The target was an RNA polymerase sigma factor 70 region 4 type 2 domain-containing protein from Ignavibacteriota, and the binder was a nanobody; residues in both are numbered sequentially along the chain shown.

Target sequence: MDYLNISNKELNQLLEKSKEGDSKAFSDLSKTIRDISYSYFLSKHHQKRIINIDDVEDLTNNVYLAFAEQFEIITMLENWLRRVLFLTFIRWYKRNKSKVSVELNESIIAEINPVSESVNIDASTALSVLEKFSEEKQEIVKLRFWGDLKFSEIAEKMNKNEAAVKKMFYRTLNEIKEKLD

Starting nanobody sequence: QVQLQESGGGLVQPGGSLRLSCAASGFTVDDYFMGWFRQAPGKEREFVAASFSGGGATNYADSVKGRFTISTDNAKNTVYLQMNSLNSGDTAVYYCAAVDVLAGPSTRSDKYAYWGQGTQVTVSS

A model of the two together, with the target as the first chain:
Amino acid sequence: MDYLNISNKELNQLLEKSKEGDSKAFSDLSKTIRDISYSYFLSKHHQKRIINIDDVEDLTNNVYLAFAEQFEIITMLENWLRRVLFLTFIRWYKRNKSKVSVELNESIIAEINPVSESVNIDASTALSVLEKFSEEKQEIVKLRFWGDLKFSEIAEKMNKNEAAVKKMFYRTLNEIKEKLD
Amino acid sequence: QVQLQESGGGLVQPGGSLRLSCAASGFTVDDYFMGWFRQAPGKEREFVAASFSGGGATNYADSVKGRFTISTDNAKNTVYLQMNSLNSGDTAVYYCAAVDVLAGPSTRSDKYAYWGQGTQVTVSS
């Protein structure tokens, strides 16, 4: 997951260089966009909201195509990407209701307001200050914000207790909020 | 049912200002590229401005940059075009348009799925 190793500042620098015609910056940024998108949709597949893995690949490609068409006019990359990931999934979901169970449909709807409702922090702002935190705290926040992983999935990936991961996540968000004051 | 309704057109003197409104129903403006196009008599419909306000993306035609500003009011589900420093070249019928963000923004009118009826803007001395 290359997106765990790149800062928000680096992402925005790559975007600005891409707008100036830097093909290496565009390639590096495109790889990061694909990595974030794949992780996002793969999480949906593990949660059984996307049954066929080939759909994960297709949705990832759709986000890349949207990025390739729009990058010159993006002013807030983090907000753009989070919103496009969500809209890509929901649009696919509405077209493909026969591929998901009724129980998963209600679960998907109930999760429309997960993380942002508990902390009320803009994603672009939170990610911009995250660089000053420990690598462990950065990983948990990035996996949650970009990967849309449940705390149980983050705990498994990081070989940690789920309650500890959840506690660290919310402490980190509170610390971020304090630094923004 | 998707509907776009423009308003705010009229007669204005050169150098004046005007604000166009586009009230949308049947979808949330925050999830779309909302655009403005214009068409002068005998000319092709041309791009003016577009925005995806939910994702922080905006685009302006070179001829209106610095003079026109596109914005949204999500509570009213309405898109605005603030037009300043108007000149005779701005005289046209102005159209509000929308396209799903995943279909991509375009300066080409044939890419937009939904259109309003248009509102006349006339700049004359």

Every structure and outcome described here was computed by a structure prediction model, and none has been tested by experiment.

### Asp100Val with Gly104Arg

The first variant carried two edits in CDR3 of the starting design, Asp100Val and Gly104Arg. It was predicted to bind far worse, so the starting design remained the parent. In that parent, Asp100 formed a salt bridge with the target's Arg91, while Gly104 only grazed the target's Glu69 and Gln70. Valine has no charge to offer Arg91, and losing that pairing probably contributed. The model found no reliable placement for the variant, however, so the new contacts are unknown and the two edits cannot be separated.

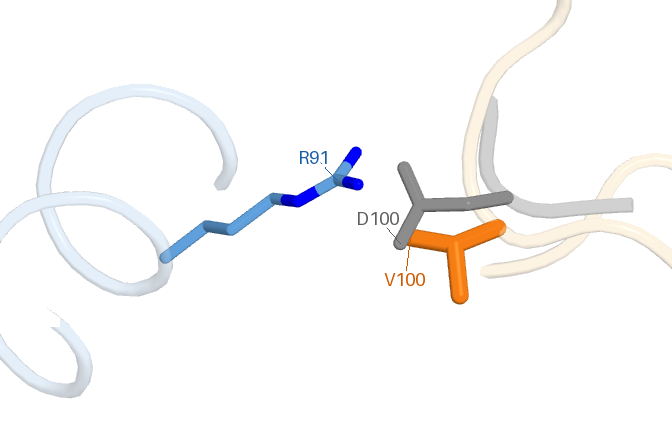
Asp100Val laid onto the starting design's pose, with the old side chain in gray, the new one in orange and the target's Arg91 in blue. Here and below, any dashes link polar atoms that lie close in one sampled model; only those that persist from model to model count as bonds in the text.

### Phe52Tyr

The next variant made a single edit in CDR2, Phe52Tyr. The modelled interface deteriorated severely, and the parent was kept. Phe52 had rested against the target's Trp80, Arg83 and Leu87, a largely hydrophobic surface with one basic residue. Tyrosine keeps the aromatic ring but adds a polar hydroxyl, which may be poorly accommodated there. That is only an inference, because the variant had no trustworthy pose to inspect. Since nothing else changed, the predicted loss does belong to this edit.

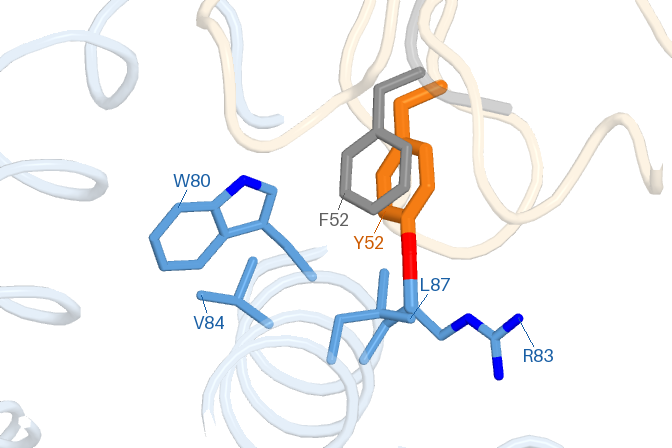
Phe52Tyr, with the target's Trp80, Arg83, Val84 and Leu87 drawn.

### Val99Gly with Gly104Ser

Two CDR3 edits, Val99Gly and Gly104Ser, were then made together. The pair was predicted to bind better than the parent and became the new parent. Residue 99 had no steady contact with the target before or after its edit. At 104, glycine's passing contact gave way to a serine that hydrogen-bonded to and packed against the target's Glu69 and Gln70. A small hydroxyl group plausibly suits these two polar residues. The gain came at some cost, since the binder's Pro105 lost its packing on the target's Gln70 and Ile73. An effect of Val99Gly on the loop itself cannot be excluded.

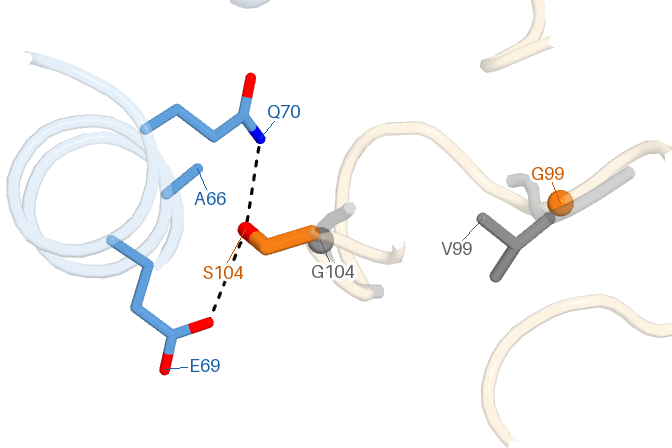
Gly104Ser and Val99Gly, with the target's Ala66, Glu69 and Gln70 drawn.

### Gly55Met with Ser104Tyr

This variant combined Gly55Met in CDR2 with Ser104Tyr in CDR3. Predicted affinity was far lower than the parent's, and neither edit was carried forward. Gly55 had shared a backbone-to-backbone hydrogen bond with the target's Trp80, while Ser104 had made the polar contacts to Glu69 and Gln70 just described. Both replacements are much bulkier, and crowding at one or both sites is a reasonable suspicion. The model gave no dependable pose, so it cannot show which edit did the damage.

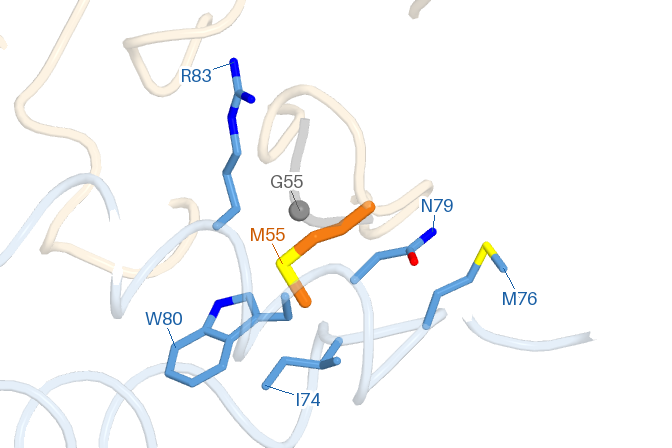
Gly55Met laid onto the parent's pose, with the target's Ile74, Thr75, Met76, Asn79, Trp80 and Arg83 drawn.

### Ser104Asp with Arg108His

Position 104 was changed again, this time as Ser104Asp alongside Arg108His, also in CDR3. A large predicted loss followed, and the parent stood. In the parent, Ser104 hydrogen-bonded to the target's Glu69 and Gln70, and Arg108 formed a salt bridge with the same Glu69. The edits placed a negative charge near that glutamate and removed the arginine that had balanced it. Charge repulsion is therefore a likely factor, though no confident arrangement was obtained and the separate contributions remain unknown.

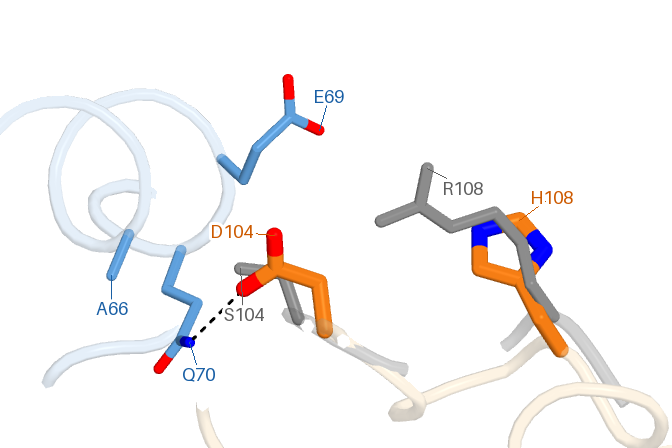
Ser104Asp and Arg108His, with the target's Ala66, Glu69 and Gln70 drawn.

### Ala57Gly with Arg108Leu

Ala57Gly in CDR2 was paired with Arg108Leu in CDR3. The variant was expected to be much worse than the parent, which again was retained. Ala57 had packed its small methyl group against the target's Ile73, and Arg108 had held its salt bridge with Glu69. Glycine has no side chain to cover the isoleucine, and leucine cannot pair with an acidic residue. Either loss might have hurt, but the model could not place this variant reliably, so its new contacts are unknown.

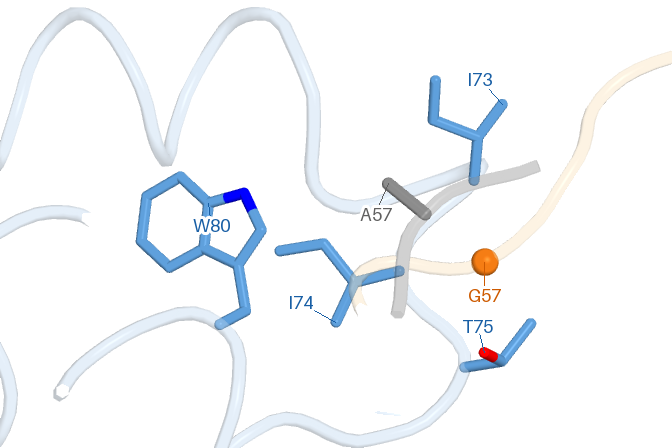
Ala57Gly laid onto the parent's pose, with the target's Ile73, Ile74, Thr75 and Trp80 drawn.

### Gly56Leu with Ala57Glu

Two neighbouring CDR2 residues were edited here, Gly56Leu and Ala57Glu. The modelled interface collapsed relative to the parent's, and both edits were dropped. Gly56 had joined the target's Thr75 and Met76 through backbone hydrogen bonds, and Ala57 had sat against Ile73. A charged glutamate is a poor match for the hydrophobic Ile73, which may explain part of the loss. Leucine's bulk at 56 could also have interfered, but without a credible pose the two effects cannot be divided.

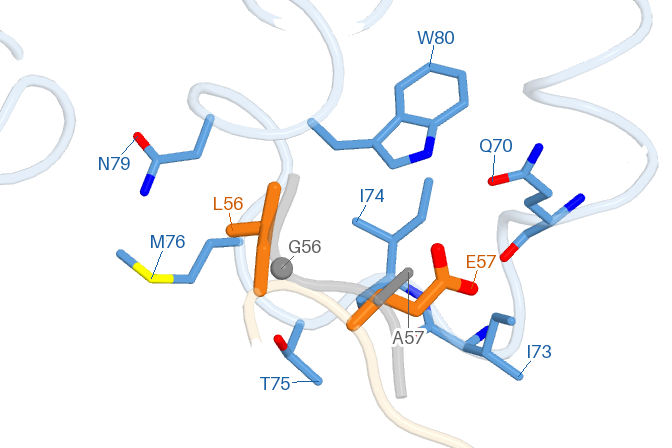
Gly56Leu and Ala57Glu laid onto the parent's pose, with the target's Gln70, Ile73, Ile74, Thr75, Met76, Asn79 and Trp80 drawn.

### Ser53Gly with Thr58Ile

The following variant joined two more CDR2 edits, Ser53Gly and Thr58Ile. It was predicted to bind better and replaced the parent. Residue 53 touched nothing steadily in either version. Residue 58 kept its backbone-to-backbone hydrogen bond with the target's Ile73, so the new isoleucine added no evident contact of its own. Nearby, Gly55 exchanged its backbone hydrogen bond with Trp80 for one to Thr75, and Asp100 no longer packed on Arg91. Isoleucine's greater hydrophobicity might suit the surroundings of Ile73, but the contacts do not clearly account for the gain or assign it to one edit.

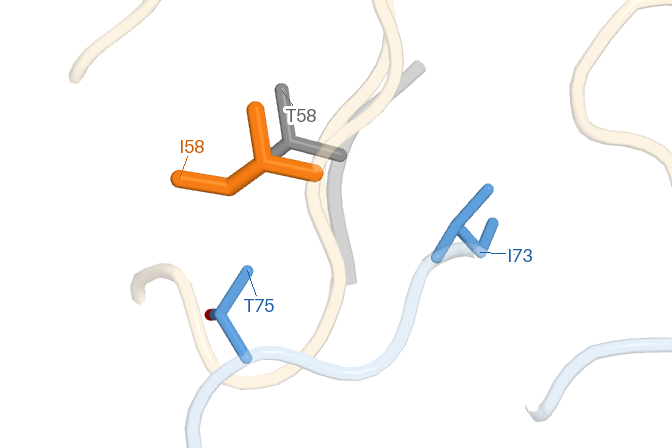
Thr58Ile, with the target's Ile73 and Thr75 drawn.

### Asp100Trp with Ser104Thr

The next pair of edits, Asp100Trp and Ser104Thr, lay in CDR3. Predicted affinity was lower, by a plain rather than a drastic margin, and the parent was unchanged. Tryptophan gave up Asp100's salt bridge with the target's Arg91 and instead lay against Leu87 and Arg91. Threonine, despite having a hydroxyl like serine's, lost the steady contacts with Glu69 and Gln70. New aromatic packing apparently did not repay the lost polar interactions, although the pair leaves the share of each edit unresolved.

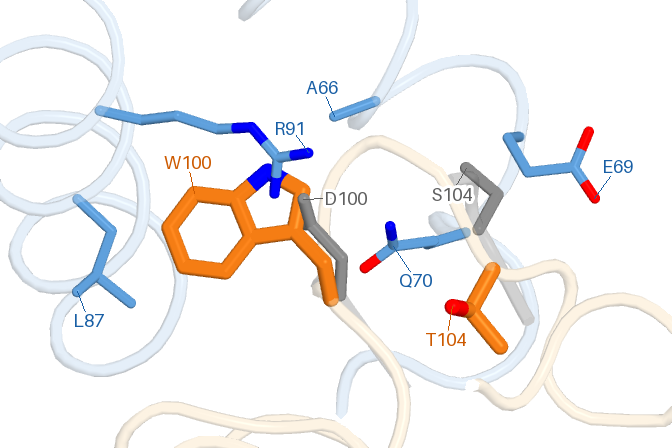
Ser104Thr and Asp100Trp, with the target's Ala66, Glu69, Gln70, Leu87 and Arg91 drawn.

### Ser104Arg

Here Ser104Arg was tested alone. The variant was predicted to bind far worse, so serine stayed. On contacts alone this is surprising: the arginine formed a salt bridge with the target's Glu69 and packed on Leu65, Ala66 and Glu69. It did lose serine's hydrogen bond to Gln70 and its packing there. A long, charged side chain may carry costs at this position that a contact list does not show, but the listed contacts do not explain so large a loss.

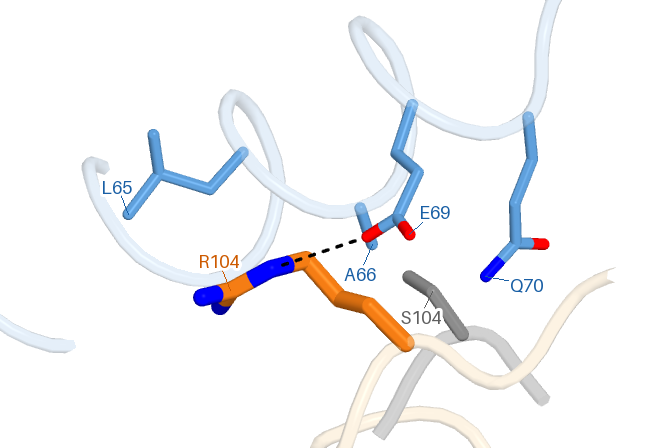
Ser104Arg, with the target's Leu65, Ala66, Glu69 and Gln70 drawn.

### Gly56Ser

A single CDR2 edit, Gly56Ser, came next. The modelled interface improved, and serine was carried into the new parent. The backbone hydrogen bonds to the target's Thr75 and Met76 were all preserved. Serine added packing on Met76, Asn79 and Trp80, which glycine, lacking a side chain, had not provided. A small side chain that fills space without disturbing the backbone pairing is the likeliest reason for the gain, which in this case can be credited to one edit.

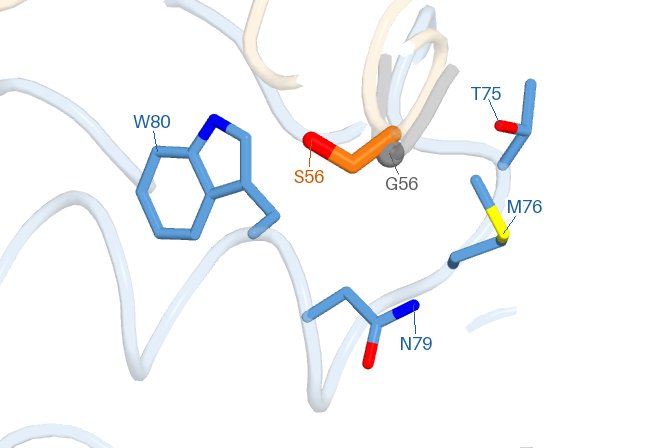
Gly56Ser, with the target's Thr75, Met76, Asn79 and Trp80 drawn.

### Asp31Glu with Leu102Gly

This variant paired Asp31Glu in CDR1 with Leu102Gly in CDR3. It was expected to hurt binding badly, and the parent was kept. Glu31 still packed on the target's Leu87 and kept its backbone hydrogen bond to Arg91, but lost Asp31's salt bridge with Arg83. The binder's Asp30 took over that salt bridge, so charge pairing was not simply abolished. Gly102 lost leucine's packing on Thr88, while Val101 gained contact with Leu87 and Ser104 lost its hydrogen bond to Gln70. Reduced hydrophobic cover at 102 may have mattered, but the combined edits prevent a firm assignment.

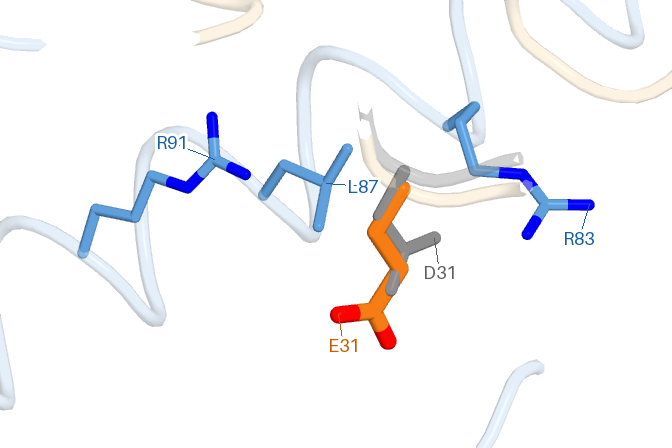
Asp31Glu, with the target's Arg83, Leu87 and Arg91 drawn.

### Ala57Val

Ala57Val was the only edit in the next variant. It gave a plain predicted loss, and alanine was retained. The larger valine still packed on the target's Ile73 and also reached Ile74, so it gained hydrophobic contact yet ranked lower. Its extra bulk may be slightly too much for this part of the interface, although the contacts themselves show no loss that would confirm it.

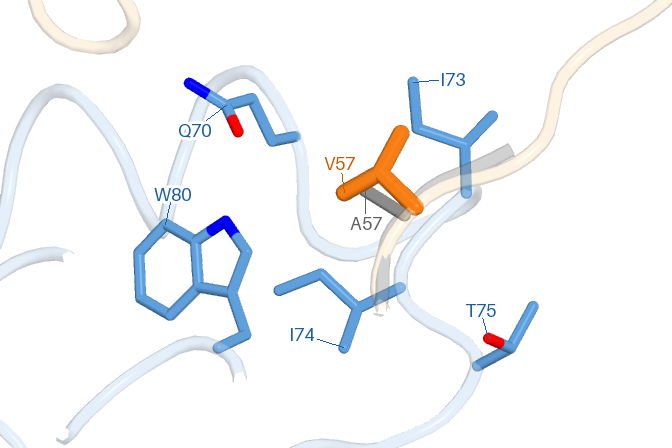
Ala57Val, with the target's Gln70, Ile73, Ile74, Thr75 and Trp80 drawn.

### Ile58Met with Leu102Ser

Ile58Met in CDR2 was then combined with Leu102Ser in CDR3. The variant was predicted to bind worse than the parent, so neither edit survived. Met58 preserved the backbone hydrogen bonding with the target's Ile73 and added packing on Thr75. Ser102, by contrast, made no steady contact where Leu102 had packed on Thr88. The smaller, polar serine provides less hydrophobic cover, a plausible cause of the loss, though an unfavourable effect of methionine remains possible.

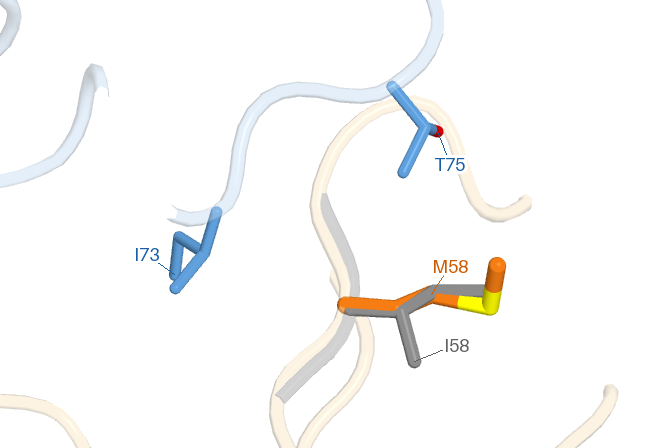
Ile58Met, with the target's Ile73 and Thr75 drawn.

### Tyr32Arg with Ser56Pro

Tyr32Arg in CDR1 and Ser56Pro in CDR2 formed the next pair. A severe predicted loss left the parent in place. Tyr32 had made only slight contact with the target's Arg91, whereas Ser56 had contributed backbone hydrogen bonds to Thr75 and Met76 together with packing on Met76, Asn79 and Trp80. Proline lacks the backbone hydrogen that other residues have, and arginine brings a positive charge towards Arg91. Both are credible liabilities, but no sound pose was available to weigh them.

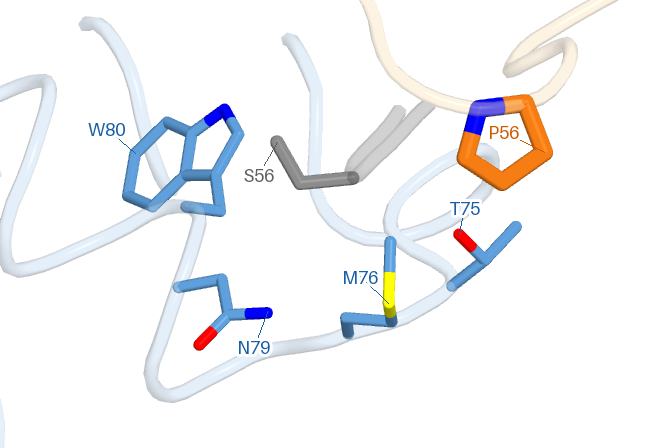
Ser56Pro laid onto the parent's pose, with the target's Thr75, Met76, Asn79 and Trp80 drawn.

### Tyr32Gln with Gly53Tyr

Another variant held Tyr32Gln in CDR1 and Gly53Tyr in CDR2. It was predicted to bind far worse, and the parent was not replaced. Tyr53 packed on the target's Arg83 and Leu87, of which Gly53 had only brushed Arg83, while Gln32 lost the slight contact with Arg91. The whole pose shifted: Asp31 lost its packing on Leu87 and its backbone hydrogen bond to Arg91, and Phe33 came away from Gln70, although Leu102 gained a backbone hydrogen bond to Arg91. The bulky tyrosine may have displaced better contacts, but the edits were not tested apart.

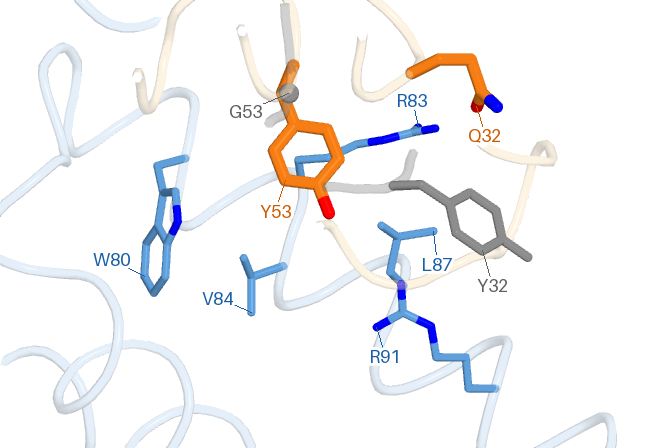
Gly53Tyr and Tyr32Gln, with the target's Trp80, Arg83, Val84, Leu87 and Arg91 drawn.

### The final design

The best design overall was the parent established by Gly56Ser, which also carried Val99Gly, Gly104Ser, Ser53Gly and Thr58Ile. It was predicted to bind far better than the starting design, with a confidently modelled interface.

Final nanobody sequence: QVQLQESGGGLVQPGGSLRLSCAASGFTVDDYFMGWFRQAPGKEREFVAASFGGGSAINYADSVKGRFTISTDNAKNTVYLQMNSLNSGDTAVYYCAAGDVLASPSTRSDKYAYWGQGTQVTVSS

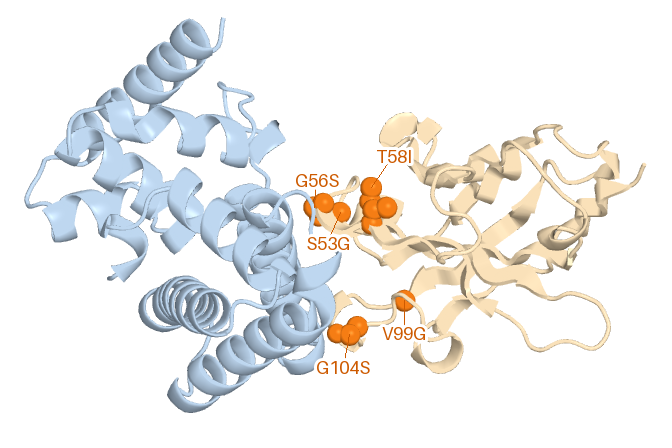
The whole final complex, with the target in pale blue, the binder in pale orange and the side chains that differ from the start as orange spheres.

### What this target wants from a binder

The predictions favor a hydrophobic centre bordered by well-placed polar and charged groups. Phenylalanine at 52 is the clearest requirement: it covers the target's Trp80, Arg83, Val84 and Leu87, and even tyrosine was predicted to be much worse. Phe33, packed on Gln70 and Ile73, was never varied, so its importance is only suggested by its contacts.

Along CDR2, small side chains are favored at 56 and 57. Serine at 56 adds packing while keeping its backbone bonds to Thr75 and Met76. Alanine at 57 suits Ile73 better than valine does; glycine and glutamate there also fared badly, but only in pairs. Isoleucine at 58 and glycine at 53 belong to the best design, though neither was isolated.

Acidic residues at 31 and 100 can pair with the target's Arg83 and Arg91. Keeping aspartate at both is the safer choice, as every replacement tried lost ground alongside another edit. Leucine at 102 similarly appears useful for covering Thr88.

At 104, the predictions favor serine, small and polar beside Glu69 and Gln70. Arginine alone was predicted to be far worse despite its salt bridge, a caution against judging a design by its contacts alone. Tyrosine, aspartate and even threonine also did poorly there, but always in combination. The main things to avoid are a polar addition at 52, extra bulk at 57 and a long basic side chain at 104.